# Mutating a minibinder against translation initiation factor IF-3

A phenylalanine stood out on a target helix otherwise rich in alanines and charged residues, with strands and loops completing the site. The target was translation initiation factor IF-3, and the binder was a 91-residue helical minibinder. All structures were predicted, and every ranking was computed from their interfaces rather than measured.

Target sequence: MAPTRTTKEFRISDPRTNDRIRVPEVRLVGPAGEQVGVVRIEVALRLAQEADLDLVEVAPNSKPPVVKIMDYGKFKYEAAQKAKEARRNQANTVLKEVRFRLKIEAHDYTTKLKRAEGFLQAGDKVKAMILFRGREQSRPEQGVRLLRKFAEDVAEYGTVESNPTIDGRNMVMVIAPHKNKSEVKTEQNAQRAANKEAARQARGTTGAEPEAAPAAEPAPAE

Starting binder: SAEYYGDAVAIYTFAFAELLKKEGELDKELLKEFKETVEKEVEAIKDSEEFKEIKKEYKEIMEKIKNSDNLNEVINELLKLFILFYDLYMQ

Co-folded model of the target and the binder:
């Protein structure tokens, strides 16, 4: 039975799995990503059963369809957690403003540039604004040049998300950080774990150490 | 129906992103195969009302993936692609 999705959008469509895959041949991908190749469906099903895993149709429109051996319940849980994290990061992203006058002096420009770099390094977006005065609005090309220079100057830390556009009497550009809030927090947690491990090694005394402790792989921030 | 192809794209993309993370290298041949597979699956849903809402963003993501030699950039774009289809077709 193929899962279906309706316009109501409260039913979740699942791909075909296991016995619901009714094609004679498939391109099989193993649990670690091994490219097994084209096999008969019976062979793919047997391999999944022997591994105590599921056979999941991941590309039904391919010829032949692509199937992967995986723990489908675990996969769905991990995918849902990743999507939840992404929504939290979007809700927690703070848009920091940096305002320029068109005739900004070099010292003031450098100060605002360093502030913007700090925001981007912390995982915040930067809204770069030019506040036009009087008739400056009728000739916006110098504003575009200034914001383009700014985008180049912060390119190490962020990427242009929204190109310069007129918004009322202002020109606005948005720069997204290369690393969002969640990624910055994950790196900080990994650094703390590394510092703690270094301190343990620096003590150097014998004991019930070192054993194979669980990997200190950083978890996504909640 | 055509909607479950969108679910398949989300699943395939997430699994591929996890594979690249685990290997730590950008295998260009696998990336090409991934792109071709996703493009085939999208053909099944390209006329849906839901896909029309994301079509521009989908094309931008795929273009960045095609042009990048940076593993971390490709993984980030794959995660964006996953979320795009997950939010639209899965929940």
């Amino acid at each position: 039975m193929a899962p279906t999705r309706t316009t109501k959008e409260f039913r979740i469509s699942d791909p075909r799995t296991n016995d619901r895959i009714r094609v004679p041949e498939v391109r099989l991908v193993g649990p670690a990503g091994e490219q097994v190749g084209v096999v008969r469906i019976e062979v793919a099903l047997r391999l999944a059963q022997e591994a105590d895993l599921d056979l999941v149709e991941v590309a039904p429109n391919s010829k032949p369809p692509v199937v992967k051996i995986m723990d489908y319940g675990k996969f769905k849980y991990e995918a849902a957690q990743k999507a939840k994290e992404a929504r939290r990061n979007q809700a927690n992203t703070v848009l920091k403003e940096v305002r320029f006058r068109l005739k900004i002096e070099a010292h003031d420009y450098t100060t605002k540039l360093k502030r913007a770099e700090g925001f981007l390094q912390a995982g915040d977006k930067v809204k770069a604004m030019i506040l036009f005065r009087g008739r400056e609005q009728s000739r916006p090309e110098q504003g575009v040049r200034l914001l383009r220079k700014f985008a180049e100057d912060v390119a190490e830390y962020g990427t242009v998300e929204s190109n310069p556009t007129i918004d009322g009497r202002n020109m606005v550009m948005v720069i997204a950080p290369h690393k969002n809030k969640s990624e910055v927090k994950t790196e900080q947690n990994a650094q703390r774990a590394a510092n703690k491990e270094a301190a343990r090694q620096a003590r150097g005394t014998t004991g019930a150490e070192p054993e194979a402790a669980p990997a200190a792989e950083p978890a996504p921030a909640e | 129906s055509a909607e479950y192809y969108g679910d398949a794209v989300a699943i395939y993309t997430f699994a591929f992103a996890e594979l690249l993370k685990k290997e730590g290298e950008l295998d260009k041949e696998l990336l090409k195969e991934f792109k071709e597979t996703v493009e085939k699956e999208v053909e099944a849903i390209k006329d849906s009302e839901e896909f029309k809402e994301i079509k521009k963003e989908y094309k931008e993501i795929m273009e960045k993936i095609k042009n990048s030699d940076n593993l971390n950039e490709v993984i980030n774009e794959l995660l964006k692609l996953f979320i795009l289809f997950y939010d639209l077709y899965m929940q």

Target residues are marked as such; all others belong to the binder. At the start, binder helix 1 lay across target V58, P60 and F75, helix 2 met the target loop around N61, and helix 4 followed the target helix from A79 to R87. Each candidate was made from, and compared with, the best design so far, called the reference.

## Candidate 1: Y to F at position 12, E to K at 33, E to T at 41, I to S at 83

These four mutations ranked far worse, and no reliable pose emerged. In the reference, Y12 had rested on target V58 and I83 on target A83 and A86. E33 had formed a salt bridge with target R27, and E41 had hydrogen-bonded to the backbone of target N61 and S62. Charge reversal and shorter side chains plausibly hurt, but their effects could not be separated.

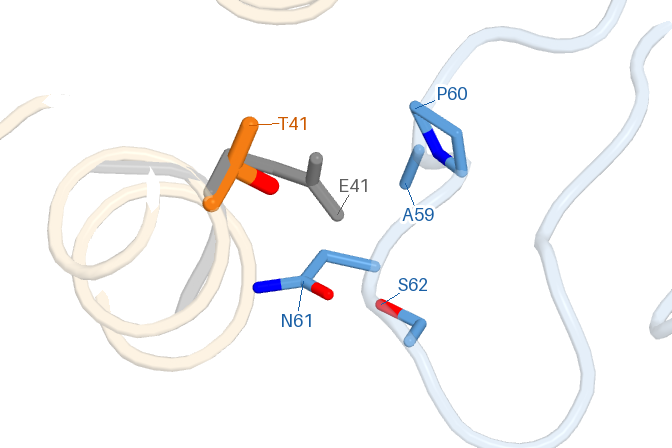
E to T at position 41, overlaid on the earlier pose near target N61 and S62, with the old side chain gray, the new one orange and target residues blue. Here and below, any dashes link polar atoms that lie close in one sampled model; the description keeps to bonds found in a majority of the models.

## Candidate 2: D to I at position 7

Isoleucine at position 7 ranked far worse. D7, on helix 1, had only grazed target S13 and D14, yet the mutant could not be placed with confidence. Such faint contacts did not explain the drop.

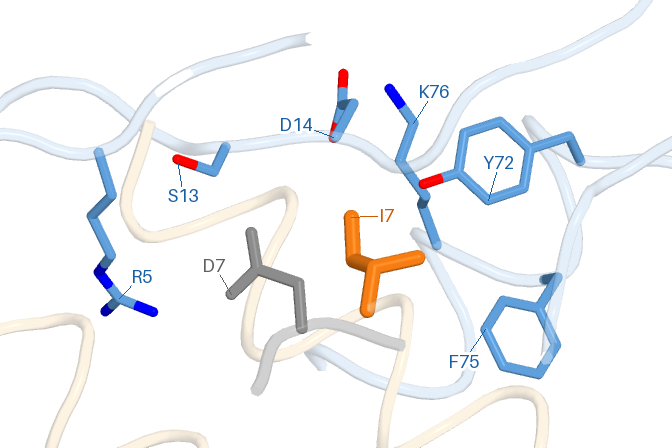
D to I at position 7, overlaid on the earlier pose near target S13 and D14.

## Candidate 3: Y to M at position 5

With methionine at position 5, the design ranked worse. Y5 had lain against target P60 and N61, whereas the new pose was uncertain. Aromatic rings stack well on proline, and a flexible methionine may have been a poor substitute for that flat face.

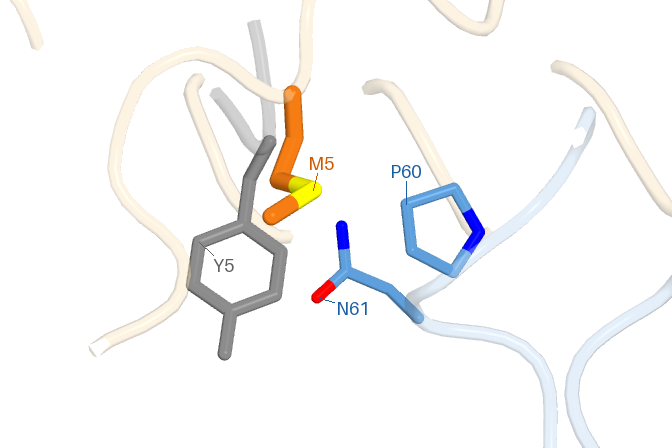
Y to M at position 5, beside target P60 and N61.

## Candidate 4: E to R at position 3, K to A at 21, E to Q at 41, F to H at 82

This combination ranked far worse and gave no dependable pose. E3 had scarcely reached target R5, and K21 had sat near the like charge of target K82. Any relief from removing that repulsion was perhaps outweighed by altering E41's hydrogen bonds, or by putting a more polar ring where F82 had met target A79 and K82.

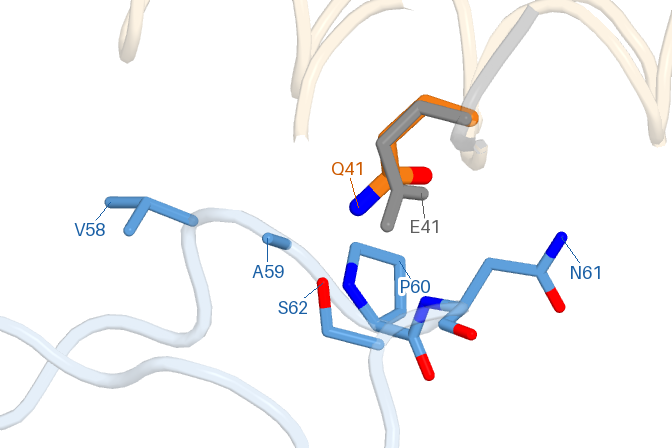
E to Q at position 41, overlaid on the earlier pose near target N61 and S62.

## Candidate 5: A to P at position 15, Y to W at 89

The pair ranked far worse, with the binder's placement unresolved. A15 had touched target K68, while Y89 had no consistent partner. Proline lacks the backbone hydrogen a helix needs, so distortion of helix 1 was a likely cause, though not an isolated one.

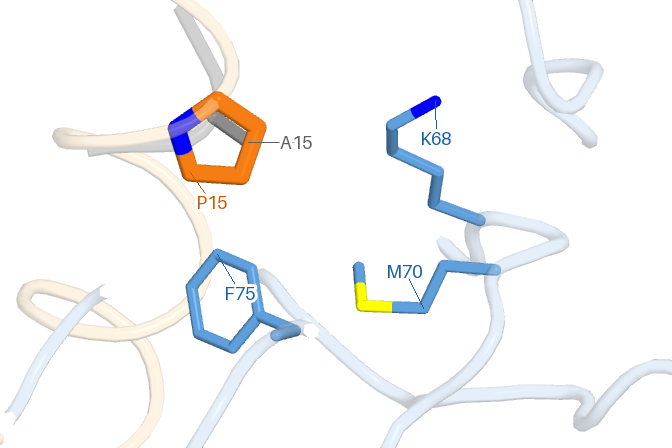
A to P at position 15, overlaid on the earlier pose near target K68, M70 and F75.

## Candidate 6: F to Y at position 14, A to Q at 15

This candidate ranked better and became the reference. F14 had contacted target F75, E78, A79 and K82, of which Y14 kept only the phenylalanine. Where A15 had simply touched target K68, Q15 hydrogen-bonded to it and also reached target M70. The longer, polar side chain may have supplied the gain, but neither mutation was tested alone.

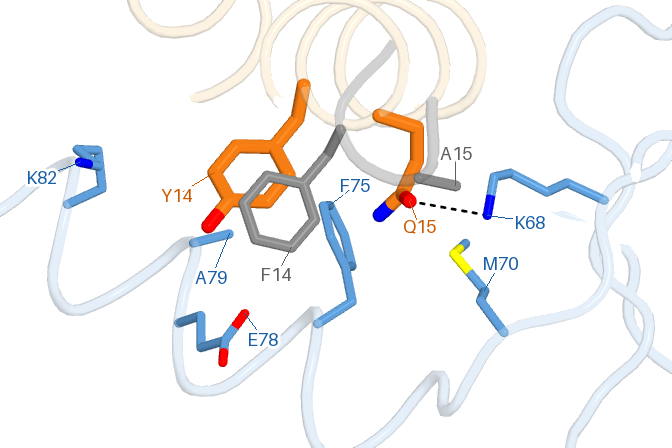
F to Y at position 14 and A to Q at 15, with target K68, M70 and F75.

## Candidate 7: D to T at position 7, K to D at 40, N to D at 76, F to L at 82

Together these ranked far worse, yielding no trustworthy pose. D7 had touched target P15, near the like charge of target D14, and N76 had lacked a steady contact. K40 had made a backbone hydrogen bond to target N61, and F82 had covered target A79 and K82. The charge reversal at 40 or the lost ring at 82 could have been responsible.

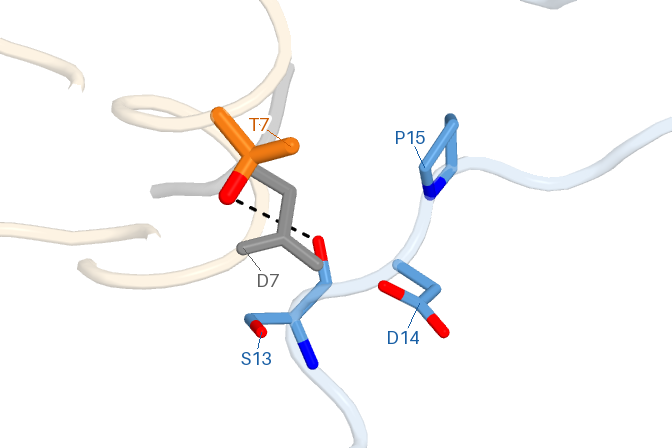
D to T at position 7, beside target S13, D14 and P15.

## Candidate 8: V to W at position 9, Q to W at 15, K to V at 21, L to E at 79

The set ranked far worse, and the complex could not be modelled reliably. V9 had brushed target V58, Q15 had bonded to target K68, and K21 and L79 had both neighboured target K82. Two bulky tryptophans may have crowded helix 1 away from the target strands, although the other mutations could also have contributed.

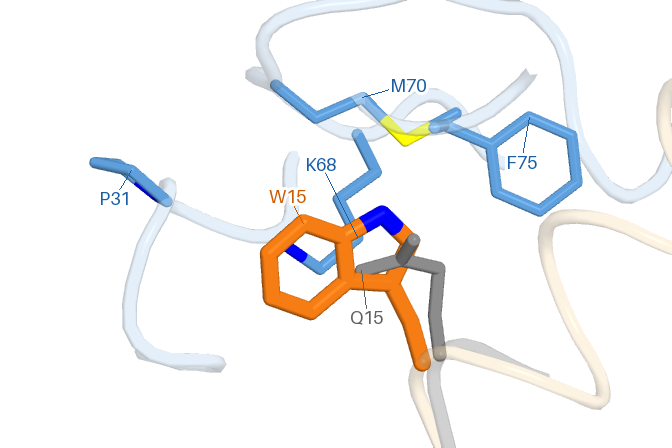
Q to W at position 15, overlaid on the earlier pose near target K68 and M70.

## Candidate 9: D to N at position 69

This single mutation ranked far worse. Neither residue at this loop position held a steady target contact. Elsewhere, hydrogen bonds from Y4 to target R16, K40 to target N61 and E41 to target S62 disappeared, while E41 gained one to target N61. The effect seemed indirect, and the contacts did not reveal its origin.

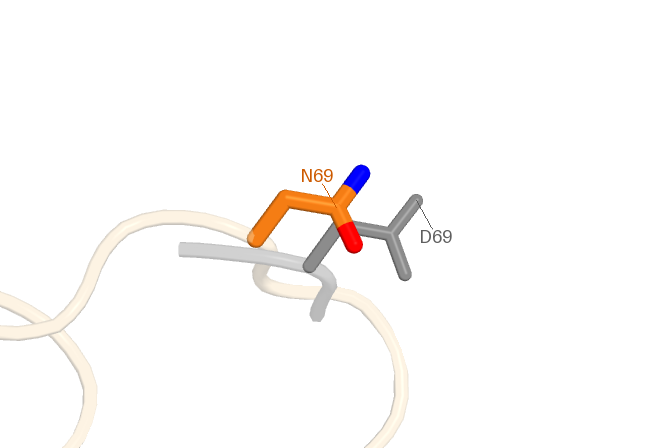
D to N at position 69, with no target residue close enough to draw.

## Candidate 10: A to G at position 8, L to E at 19, K to M at 35, E to N at 73

The four mutations ranked better and were all carried forward. L19 had only skimmed target A32 and G33; E19 settled against both, hydrogen-bonded to the target G33 backbone and formed a salt bridge with target K68. N73 turned a marginal contact into a hydrogen bond with the target V160 backbone and packing on target E161. G8 gave up A8's packing on target V58 and P60, and position 35 stayed out of contact.

The pose shifted: V9 gained a backbone hydrogen bond with target V58 and T37 bonded to target R27, while Y4 and Y5 left target P60. Pairing an acid with target K68 was a plausible source of the gain, but the credit belonged to the set.

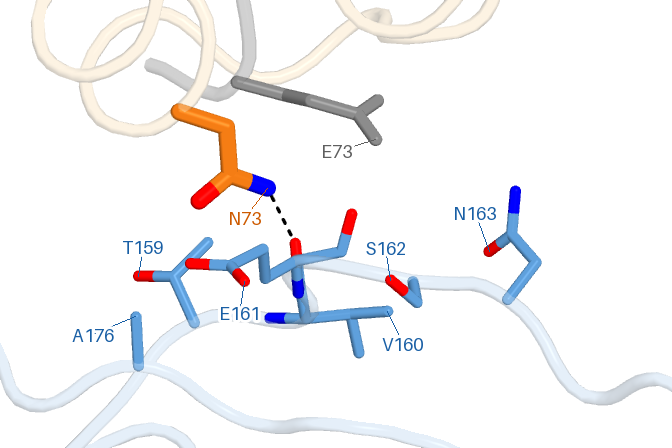
E to N at position 73, beside target T159, V160 and E161.

## Candidate 11: E to W at position 3, K to R at 46, D to E at 87, L to Q at 88

This design ranked far worse. W3 traded E3's hydrogen bond to target S13 for a backbone bond with target R11, R46 lost a faint contact with target E9, and Q88 gained packing on target F10 and I12. E87 hardly reached target R87, which had formed a salt bridge with D87. In the shifted pose, E19 also lost its packing on target A32 and G33. The losses apparently outweighed the gains.

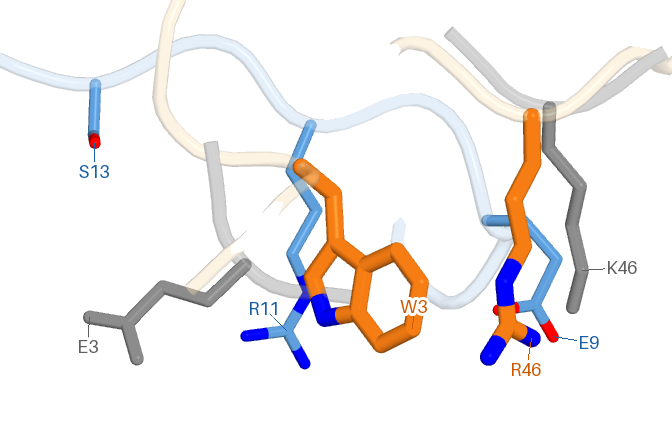
E to W at position 3 and K to R at 46, with target E9, R11 and S13.

## Candidate 12: K to N at position 40, E to V at 41, N to E at 73, F to L at 82

The result ranked far worse and lacked a credible pose. K40 had contacted target S62, N73 target V160 and E161, and F82 target K82 and A83. E41 had hydrogen-bonded to target N61, which a valine side chain cannot do. As before, mutations at 41 and 82 accompanied a large drop without being isolated.

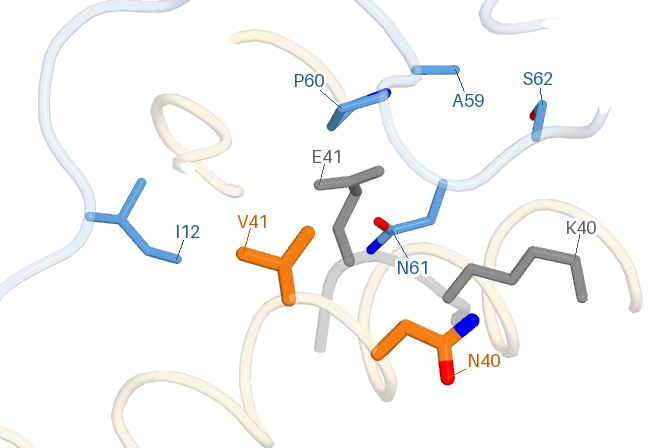
E to V at position 41 and K to N at 40, with target P60, N61 and S62.

## Candidate 13: I to R at position 11, L to I at 88

These two ranked far worse, leaving the pose in doubt. I11 had nestled among target M70, Y72 and F75, whereas L88 had barely met target I12. Forcing a charge into that hydrophobic patch seemed the likelier cause.

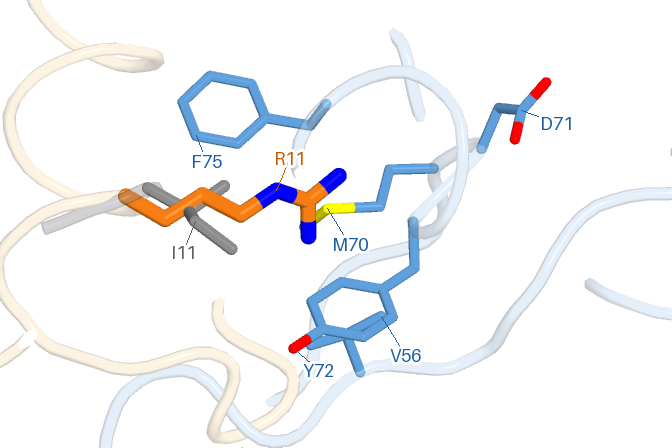
I to R at position 11, overlaid on the earlier pose near target M70, Y72 and F75.

## Candidate 14: D to I at position 7

Isoleucine at position 7 ranked better and joined the reference. D7 had touched target P15 while close to the negative target D14. I7 removed that like-charge pairing and lay along target I12 through P15. The pose shifted, returning Y5 to target P60 and N61 and bringing Y4 onto target I12, although V9 and Q15 lost their hydrogen bonds.

The same mutation had ranked far worse in candidate 2. The mutations adopted since then may have positioned helix 1 so that a hydrophobic side chain could use this target loop.

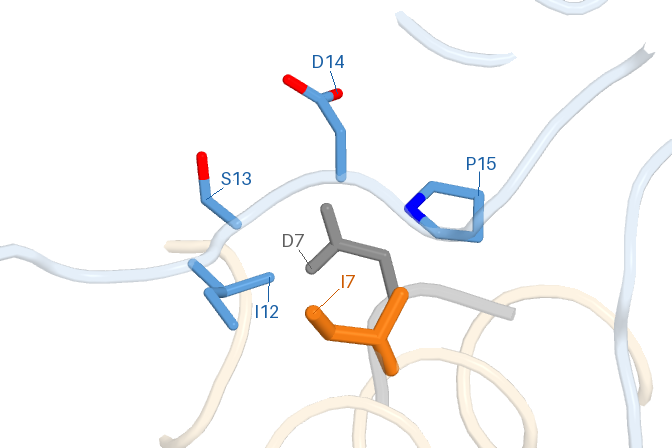
D to I at position 7 beside target I12 through P15, with the old binder laid onto the new pose.

## Candidate 15: V to M at position 9, T to H at 37

The double mutant ranked worse. M9 made a backbone hydrogen bond with target V58, which V9 had only brushed. H37 exchanged T37's bond to target R27 for one to target S62 and leaned on target V66. The accompanying shift pulled Y4 off target R16 and Y5 off target P60 and N61, possibly costing more than the new contacts returned.

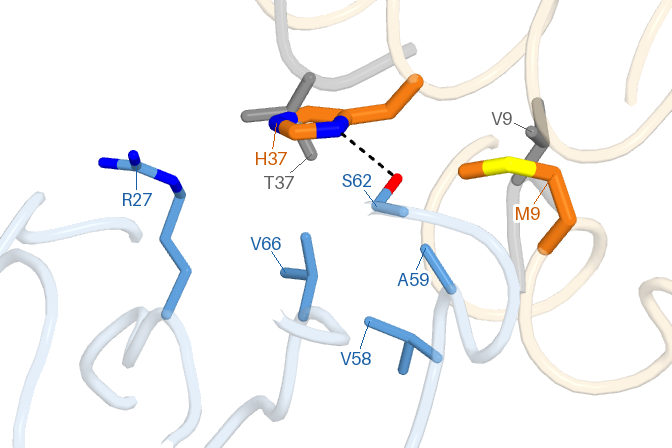
T to H at position 37 and V to M at 9, with target R27, V58, S62 and V66.

## Candidate 16: Y to K at position 14

Lysine at position 14 ranked far worse, with no convincing pose. Y14 had rested against target F75, E78 and K82. Both phenylalanine and tyrosine had been accommodated here, suggesting that this surface suited a broad ring better than a flexible, positive side chain.

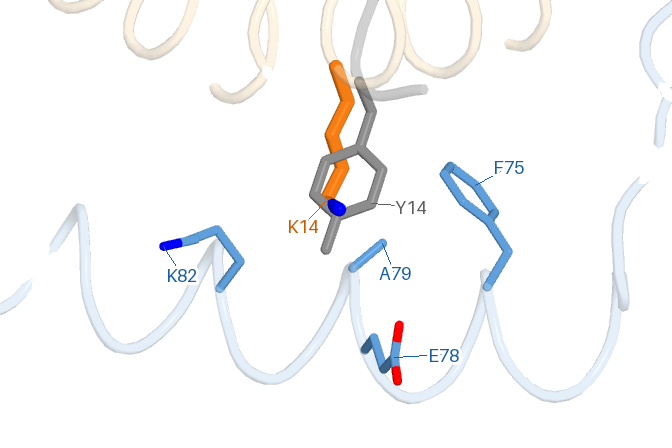
Y to K at position 14, beside target F75, E78, A79 and K82.

## The final design

Candidate 14 was the best overall, ranking far better than the start with a confidently predicted interface. It carried D to I at position 7, A to G at 8, F to Y at 14, A to Q at 15, L to E at 19, K to M at 35 and E to N at 73.

Final binder: SAEYYGIGVAIYTYQFAEELKKEGELDKELLKEFMETVEKEVEAIKDSEEFKEIKKEYKEIMEKIKNSDNLNNVINELLKLFILFYDLYMQ

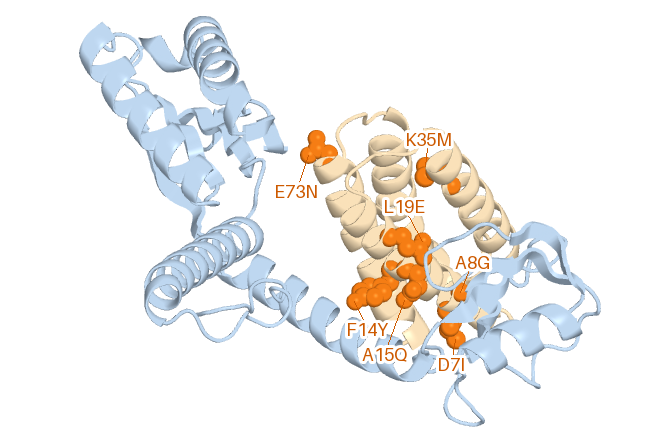
The whole final complex, with the target pale blue, the binder pale orange and side chains that differ from the start as orange spheres.

## What this target wants from a binder

On helix 1, the predictions favored a hydrophobic residue at 11 against target M70 and F75, and aromatic rings at 14 beside target F75 and at 5 against target P60. Isoleucine at 7 suited the target loop around P15, but only after other mutations. Near target K68, the favored designs carried a polar Q15 and an acidic E19, each introduced alongside other changes.

They also kept hydrogen-bonding residues on helix 2, with T37 facing target R27 and K40 and E41 facing target N61 and S62. On helix 4, they retained the nonpolar surfaces of L79, F82, I83 and Y86 along the target helix, with D87 paired to target R87.

The predictions disfavored lysine at 14, methionine at 5 and asparagine at 69, even though that position had no steady target contact. With less certainty, because the mutations came in groups, they argued against a positive charge at 11, proline or tryptophan at 15, and replacing E41 or F82.